Q: A tyrosine on one of the target's helices lies in the middle of this site. The target is a methyltransferase domain-containing protein from Streptomyces, and the binder is a 77-residue minibinder.

Target: MRTPTTSSPPGTATTEPSRAPSPTPWLQADMLEAARIQPGHRVLEIGSGGYNAALIAELVGPTGHVTTLDIDPVVTERAVRFLHETGYSQVSVVTADAEHLPSKVVPKGGFDAIVVTVDTWDLPWIDALCVGGRLVAPLRLHGCHWAIGFTKAKGVLHCNEPLPALCPACCRN

Starting binder: MSRTIRVMFKVFMRMIRGATSEEYLREVMEWFEESFEQYMEENEDSEDYDEEEVEERPREVEREYARRMGFLKRRER

Modelled complex:
Amino acid sequence: MRTPTTSSPPGTATTEPSRAPSPTPWLQADMLEAARIQPGHRVLEIGSGGYNAALIAELVGPTGHVTTLDIDPVVTERAVRFLHETGYSQVSVVTADAEHLPSKVVPKGGFDAIVVTVDTWDLPWIDALCVGGRLVAPLRLHGCHWAIGFTKAKGVLHCNEPLPALCPACCRN
Amino acid sequence: MSRTIRVMFKVFMRMIRGATSEEYLREVMEWFEESFEQYMEENEDSEDYDEEEVEERPREVEREYARRMGFLKRRER
């Protein structure tokens, strides 16, 4: 298969198309499945495309909560409009540096899941994740993109399983 | 059908119903078709597979797309 792992989602109904690339629709679905999001969960998204936050909002249901965060105010402003237009204004949209999460956005005990939809070099969010919570991020290895899921246990992120969530198409080695 | 695919349908229906331009609506539909095709390829052997729902849900989206496109084309006149 030669489908790209990232693409530009549609913009908003009242604005310009999105400027920022994000994971392709199929990679996004894989990442949400790997995050094991349940009704009532408190979920953080890093990278505010709007669409993925809406999906997460449906998955957590009315008793859960979604916070989506991006450092770029143009991106967060677009996400606010998208979420309003599609009926997900309950999603909290935050303009901030992901490496310095405002303490007020982190729920007591941490998030149940953290989903990263932008390229990242490290995973500095372990203190924001609850025990047993999952972190899912796209990573590049040897020119491949793939989604990796981590579980927080005993204060560290690790795989308690022998296989992390790797995309086989990205690891031709 | 998994919870994730059912949620995708719901969000895409909301995007279609809110579309205000033909170009945006075409982009939404193209993106929907790619997303649905890829997810189904990964889940074709799933025990959650419901053949009737997998056939009917995309048709619902296609019908809403056609309705919305017709509305937008009339508005341009």

How do they meet?

A: Every structure and binding outcome here is computed, not measured. The binder's first helix lies across that tyrosine, target Y51, and nearby L55, E58 and L59. Its second helix reaches target P9, P10, P25 and W26. Each candidate adds mutations to the template, meaning the best design so far.

Q: Here is a claim: the Y39L, E42M candidate and the starting template bind about equally. True or false?

A: True, as predicted, so the template stays. Binder Y39 has no steady contact and E42 only grazes target W26. L39 settles against target P25, and M42 against W26 and A29, but binder W31 leaves P25, which may offset the gains.

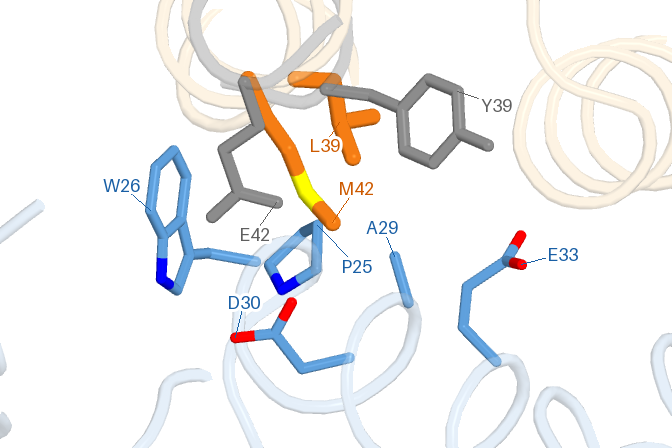
Y39L and E42M near target P25, W26 and A29, with old side chains gray, new ones orange and target residues blue. Each close-up shows one of several predicted models, with close polar atoms joined by dashes; the text goes by what most predictions agree on, which may be fewer bonds.

Q: Is R3Q with R14H a neutral change for binding?

A: No, it is predicted to be very detrimental, and no reliable pose emerges. In the template, R3 hydrogen-bonds to the target backbone at I37 and L59, and R14 at T86 and G87. Shorter side chains probably cannot reach those anchors, though neither mutation is tested alone.

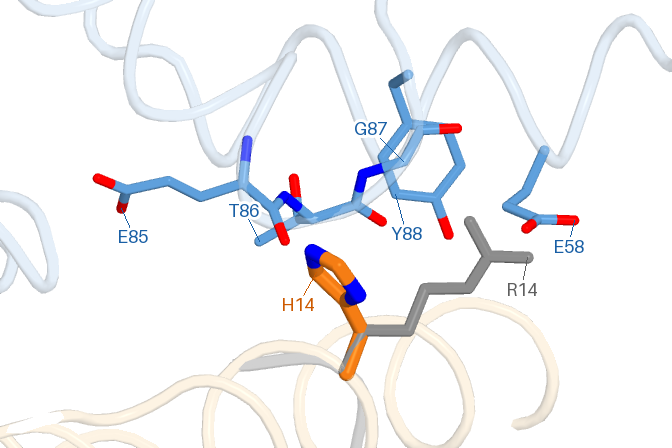
R14H laid onto the template's pose, near target T86, G87 and Y88.

Q: Would I regret ordering Y24E with Y49F?

A: Probably; predicted binding gets worse. Binder Y24 rests on target P10, G11 and T12, whereas E24 gives that up and sits near target E85, where like charges presumably repel. Binder position 49, in a loop, has no steady contact either way.

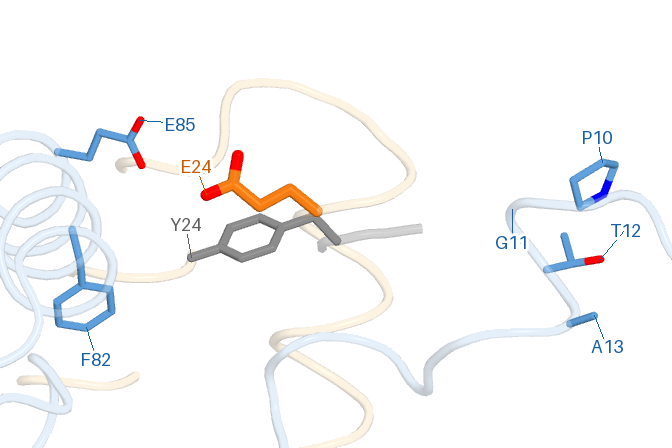
Y24E near target P10, G11, T12 and E85.

Q: Would M8I, F12S and Y24R compromise the binder's hold?

A: Unlikely; the modelled hold stays about the same, and the template is kept. Binder I8 touches target L55 as M8 does, while S12 loses the ring's contact with target Y51. In a shifted pose, R24 lies against target F82 and forms a salt bridge with E85, which may compensate.

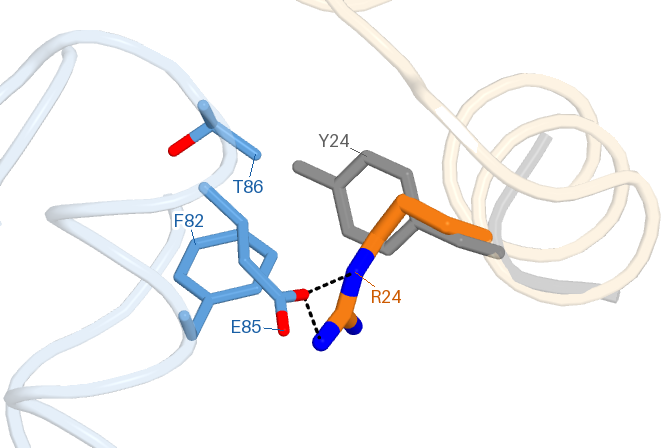
Y24R near target F82, E85 and T86, with the old binder laid onto the new pose.

Q: Do F12Y, M15K and E27V strengthen the hold?

A: No, predicted binding is far weaker, with no trustworthy pose. In the template, F12 touches target Y51, M15 touches Y51 and F82, and E27 touches P10. Putting a charged lysine among aromatic rings is a plausible cause, but it is not isolated.

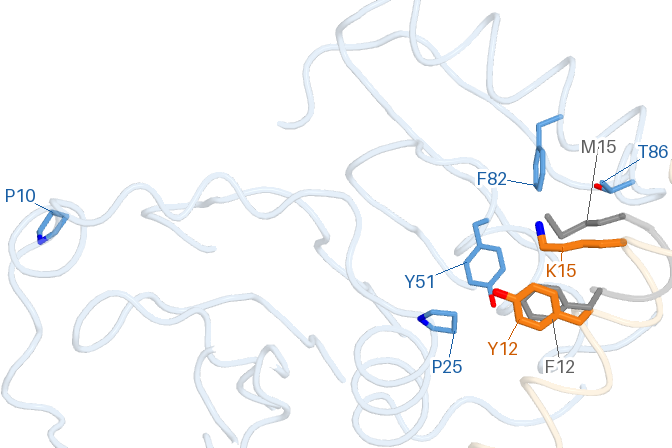
M15K and F12Y near target Y51 and F82.

Q: Suppose I say the K10Y, Y24E, E27K candidate binds about as well as the template. True or false?

A: False; it is predicted to bind far worse and cannot be placed with confidence. The mutations remove binder K10's salt bridge to target E58 and replace both Y24 and E27, which lean on target P10. Any of these losses could contribute.

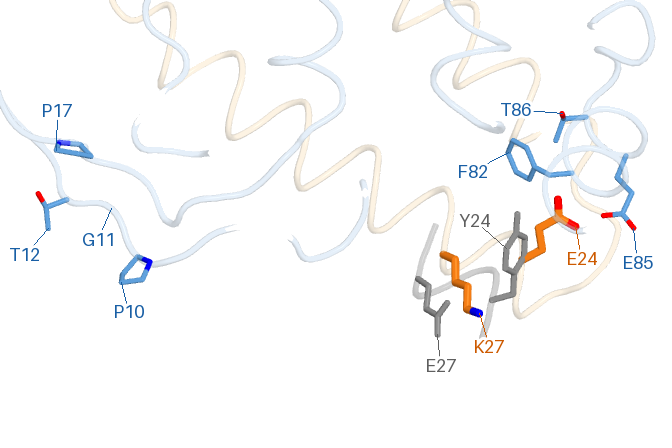
Y24E and E27K near target P10, G11, T12 and E85.

Q: Is R14W with Y39F neutral as far as binding goes?

A: No, the computed effect is severely detrimental, leaving no dependable pose. Binder Y39 has no steady contact to lose, so suspicion falls on R14W. A rigid tryptophan probably cannot reproduce arginine's hydrogen bonds to the target backbone at T86 and G87.

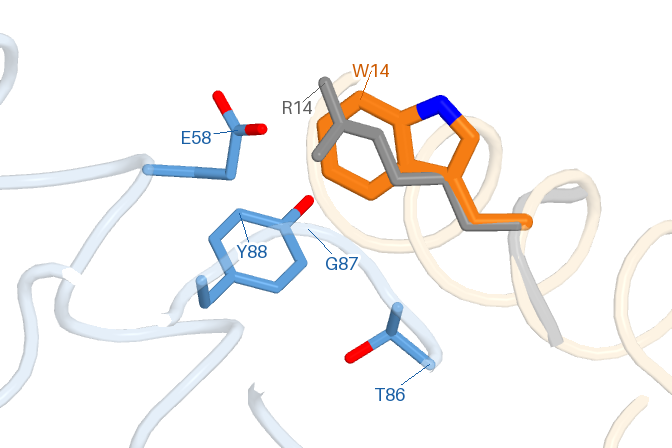
R14W laid onto the template's pose, near target E58, T86, G87 and Y88.

Q: Are V7A, E42W and R67K something I'd regret ordering?

A: No, they improve predicted binding, and this candidate becomes the template. Binder V7 touches target L55 and E58, while the smaller A7 touches E58 and L59. W42 lies against target D30, replacing a glutamate that may be unwelcome beside that acid. Binder position 67 makes no steady contact. Elsewhere, binder R3 gains target P39 and T4 gains L32. The credit belongs to the set.

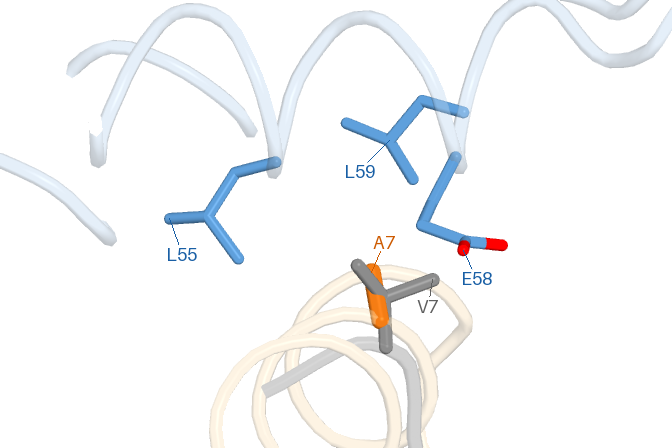
V7A near target L55, E58 and L59.

Q: Would T4I, S35T and E64D be likely to loosen the hold?

A: Yes, the modelled hold is far weaker. Binder I4 trades threonine's hydrogen bond to target E33 for broader packing across A29, L32, E33 and L59. T35 keeps serine's contact with target P25, and position 64 has no steady partner. The pose shifts, bringing the binder's third helix onto target L141, W146 and I148, while binder F12 loses Y51 and binder Q38 loses W26. The contacts at the mutated positions do not explain so large a drop.

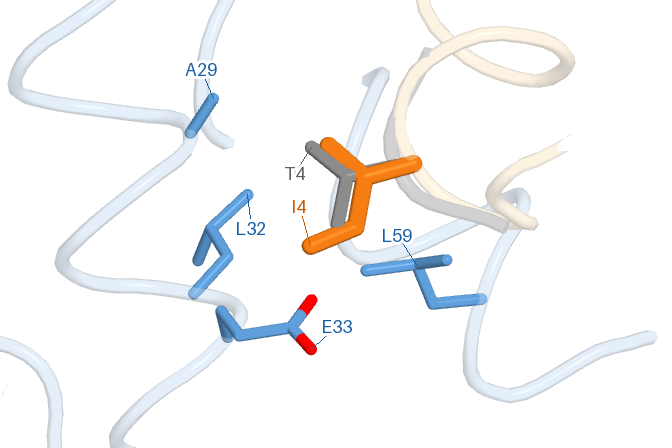
T4I near target A29, L32, E33 and L59.

Q: Do T4I, F12Y and S35T strengthen the binder's grip?

A: Yes, predicted binding strengthens, and all three enter the template. I4 again spreads over target A29, L32, E33 and L59, a largely nonpolar patch that seems to suit isoleucine. Y12 keeps target Y51, and T35 keeps P25. As the pose shifts, binder Y39 reaches P25 and W42 hydrogen-bonds to target D30. This candidate differs from the previous one only in having F12Y instead of E64D, so the result of T4I and S35T depends on what accompanies them.

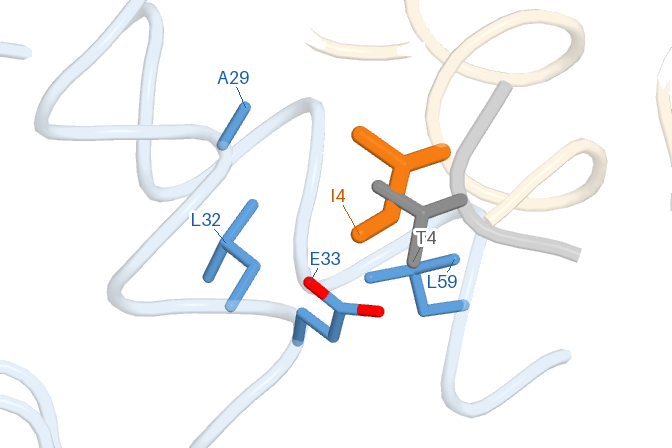
T4I beside target A29, L32, E33 and L59.

Q: My claim is that R3E, Y12L and D45G leave binding about equal to the template's. True or false?

A: False; the candidate is expected to bind worse. E3 loses arginine's hydrogen bonds to the target backbone at I37 and L59, presumably because a carboxylate cannot donate them. L12 loses target Y51, and the pose shifts. Binder position 45 has no steady contact before or after.

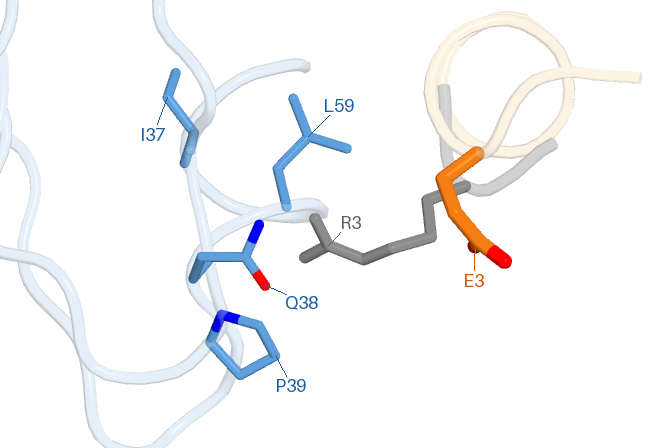
R3E near target I37, Q38, P39 and L59.

Q: Are M8I, Y24E and F71Y neutral together?

A: No, they are detrimental in the prediction. I8 makes fuller contact with target L55 than M8 does, and binder position 71 stays off the interface. Y24, which in this template rests on target R19, becomes a glutamate near target E85, again suggesting repulsion. The pose shifts, and binder Q38 loses its hydrogen bond to the backbone of target W26.

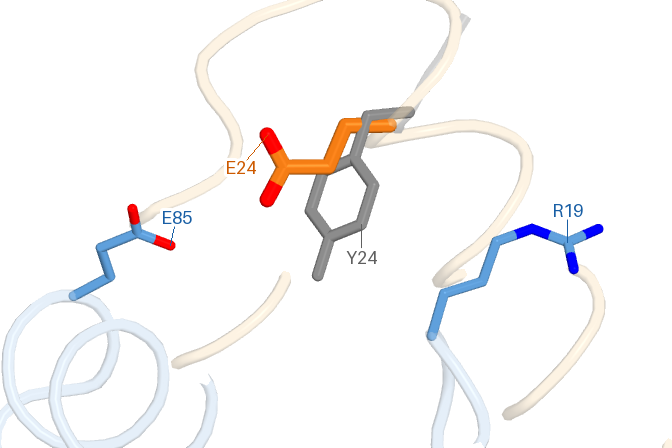
Y24E near target R19 and E85.

Q: Would I be sorry to order I4N, W31F and E44D?

A: Probably; predicted binding is much worse, and the pose is uncertain. Polar asparagine replaces I4 at the patch around target L32 and L59, and a smaller ring replaces W31 against target P10. Either could matter, whereas binder E44 has no steady contact to lose.

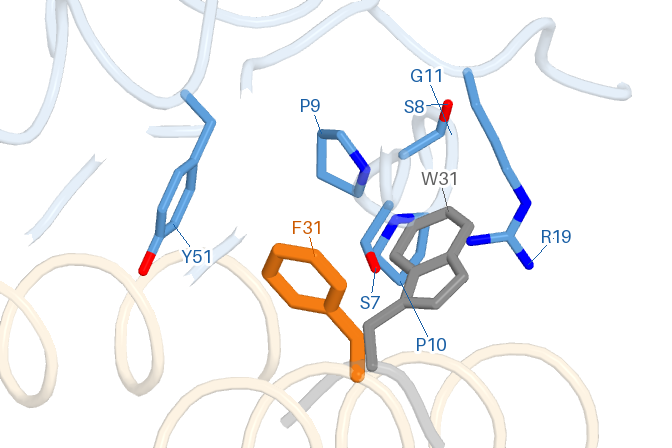
W31F near target S8, P9, P10 and Y51.

Q: Would T35A, W42E and E44G compromise the hold?

A: Yes, the modelled hold weakens. Binder W42 covers target A29, D30 and E33 and hydrogen-bonds to D30, whereas E42 puts a like charge beside D30, probably an unfavorable exchange. A35 only brushes target P25, which binder Q38 and Y39 also leave as the pose shifts. Position 44 still has no steady partner.

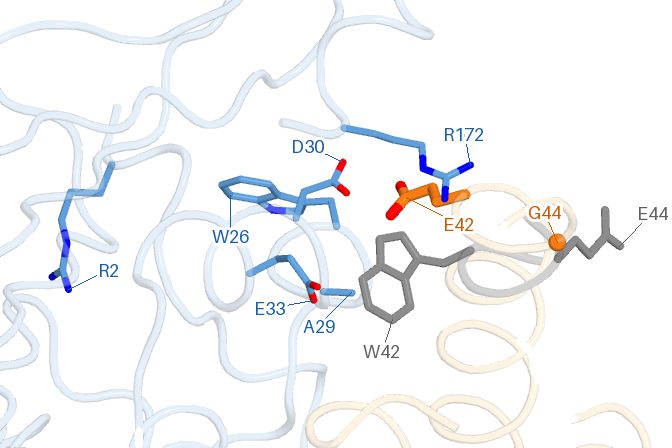
W42E and E44G with target W26, A29, D30 and E33.

Q: Do R3I, M8V and V11A make the binder hold on more strongly?

A: No, computed binding is far weaker. I3 cannot make arginine's hydrogen bonds to the target backbone. Binder V11 nestles among target Y51, A54, L55 and Y88, a pocket that A11 hardly reaches and likely leaves underfilled. V8 does touch target L55 in the shifted pose, apparently without making up the loss.

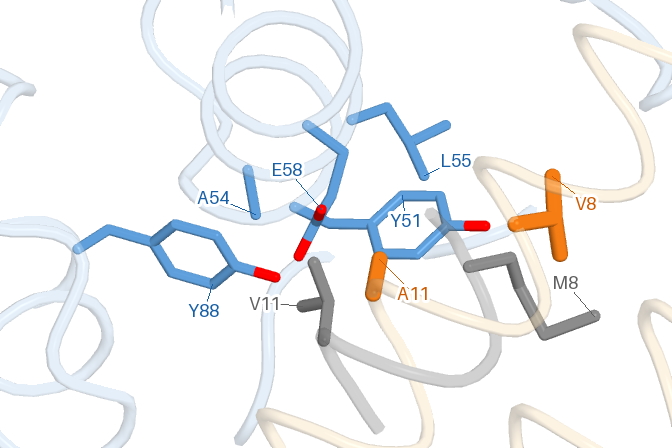
V11A and M8V near target Y51, A54, L55 and Y88.

Q: True or false: the T20Q, N43D candidate and the template bind about equally?

A: False; the candidate is predicted to bind better and becomes the template. Neither position, 20 in a loop or 43 on the second helix, touches the target steadily before or after, so direct contacts do not explain it. The effect may come through the shifted pose, in which binder W31 gains target S8 and P9, and Y39 leaves target A29 and hydrogen-bonds to Q28.

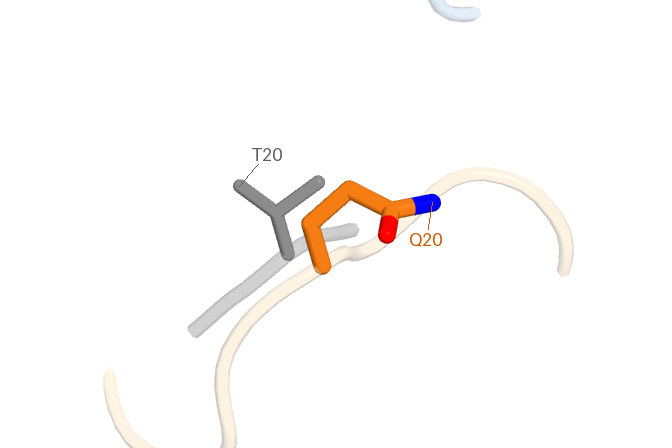
T20Q, with no target residue close enough to draw.

Q: Which design comes out best overall?

A: That one, with predicted binding far better than the start and a confidently modelled interface. It carries T4I, V7A, F12Y, T20Q, S35T, E42W, N43D and R67K.

Final binder: MSRIIRAMFKVYMRMIRGAQSEEYLREVMEWFEETFEQYMEWDEDSEDYDEEEVEERPREVEREYAKRMGFLKRRER

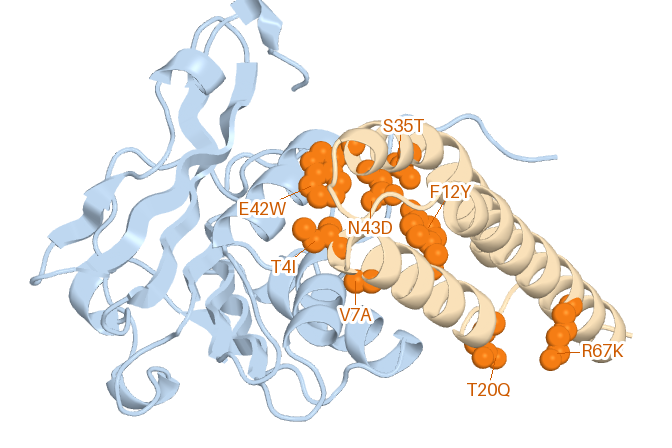
The final complex, with the target pale blue, the binder pale orange and side chains that differ from the start as orange spheres.

Q: What does this target want from a binder?

A: On the binder's first helix, the predictions favor arginines at 3 and 14 to hydrogen-bond with the target backbone. Between them, they favor isoleucine at 4 against target L32 and L59, a small residue at 7 and lysine at 10 beside target E58, and valine at 11 in the pocket by target Y51. Binder Y12 and M15 also meet Y51, although one candidate loses the ring at 12 without net cost.

On the second helix, they favor W31 against target P9 and P10, with binder T35, Q38 and Y39 around target P25, and tryptophan at 42 beside target D30. They disfavor glutamate at binder 24 or 42, where it faces target acids, as well as replacing either arginine, shrinking V11, or putting polar side chains at 4 or 15. Because the mutations come in groups, each single-position preference remains an inference.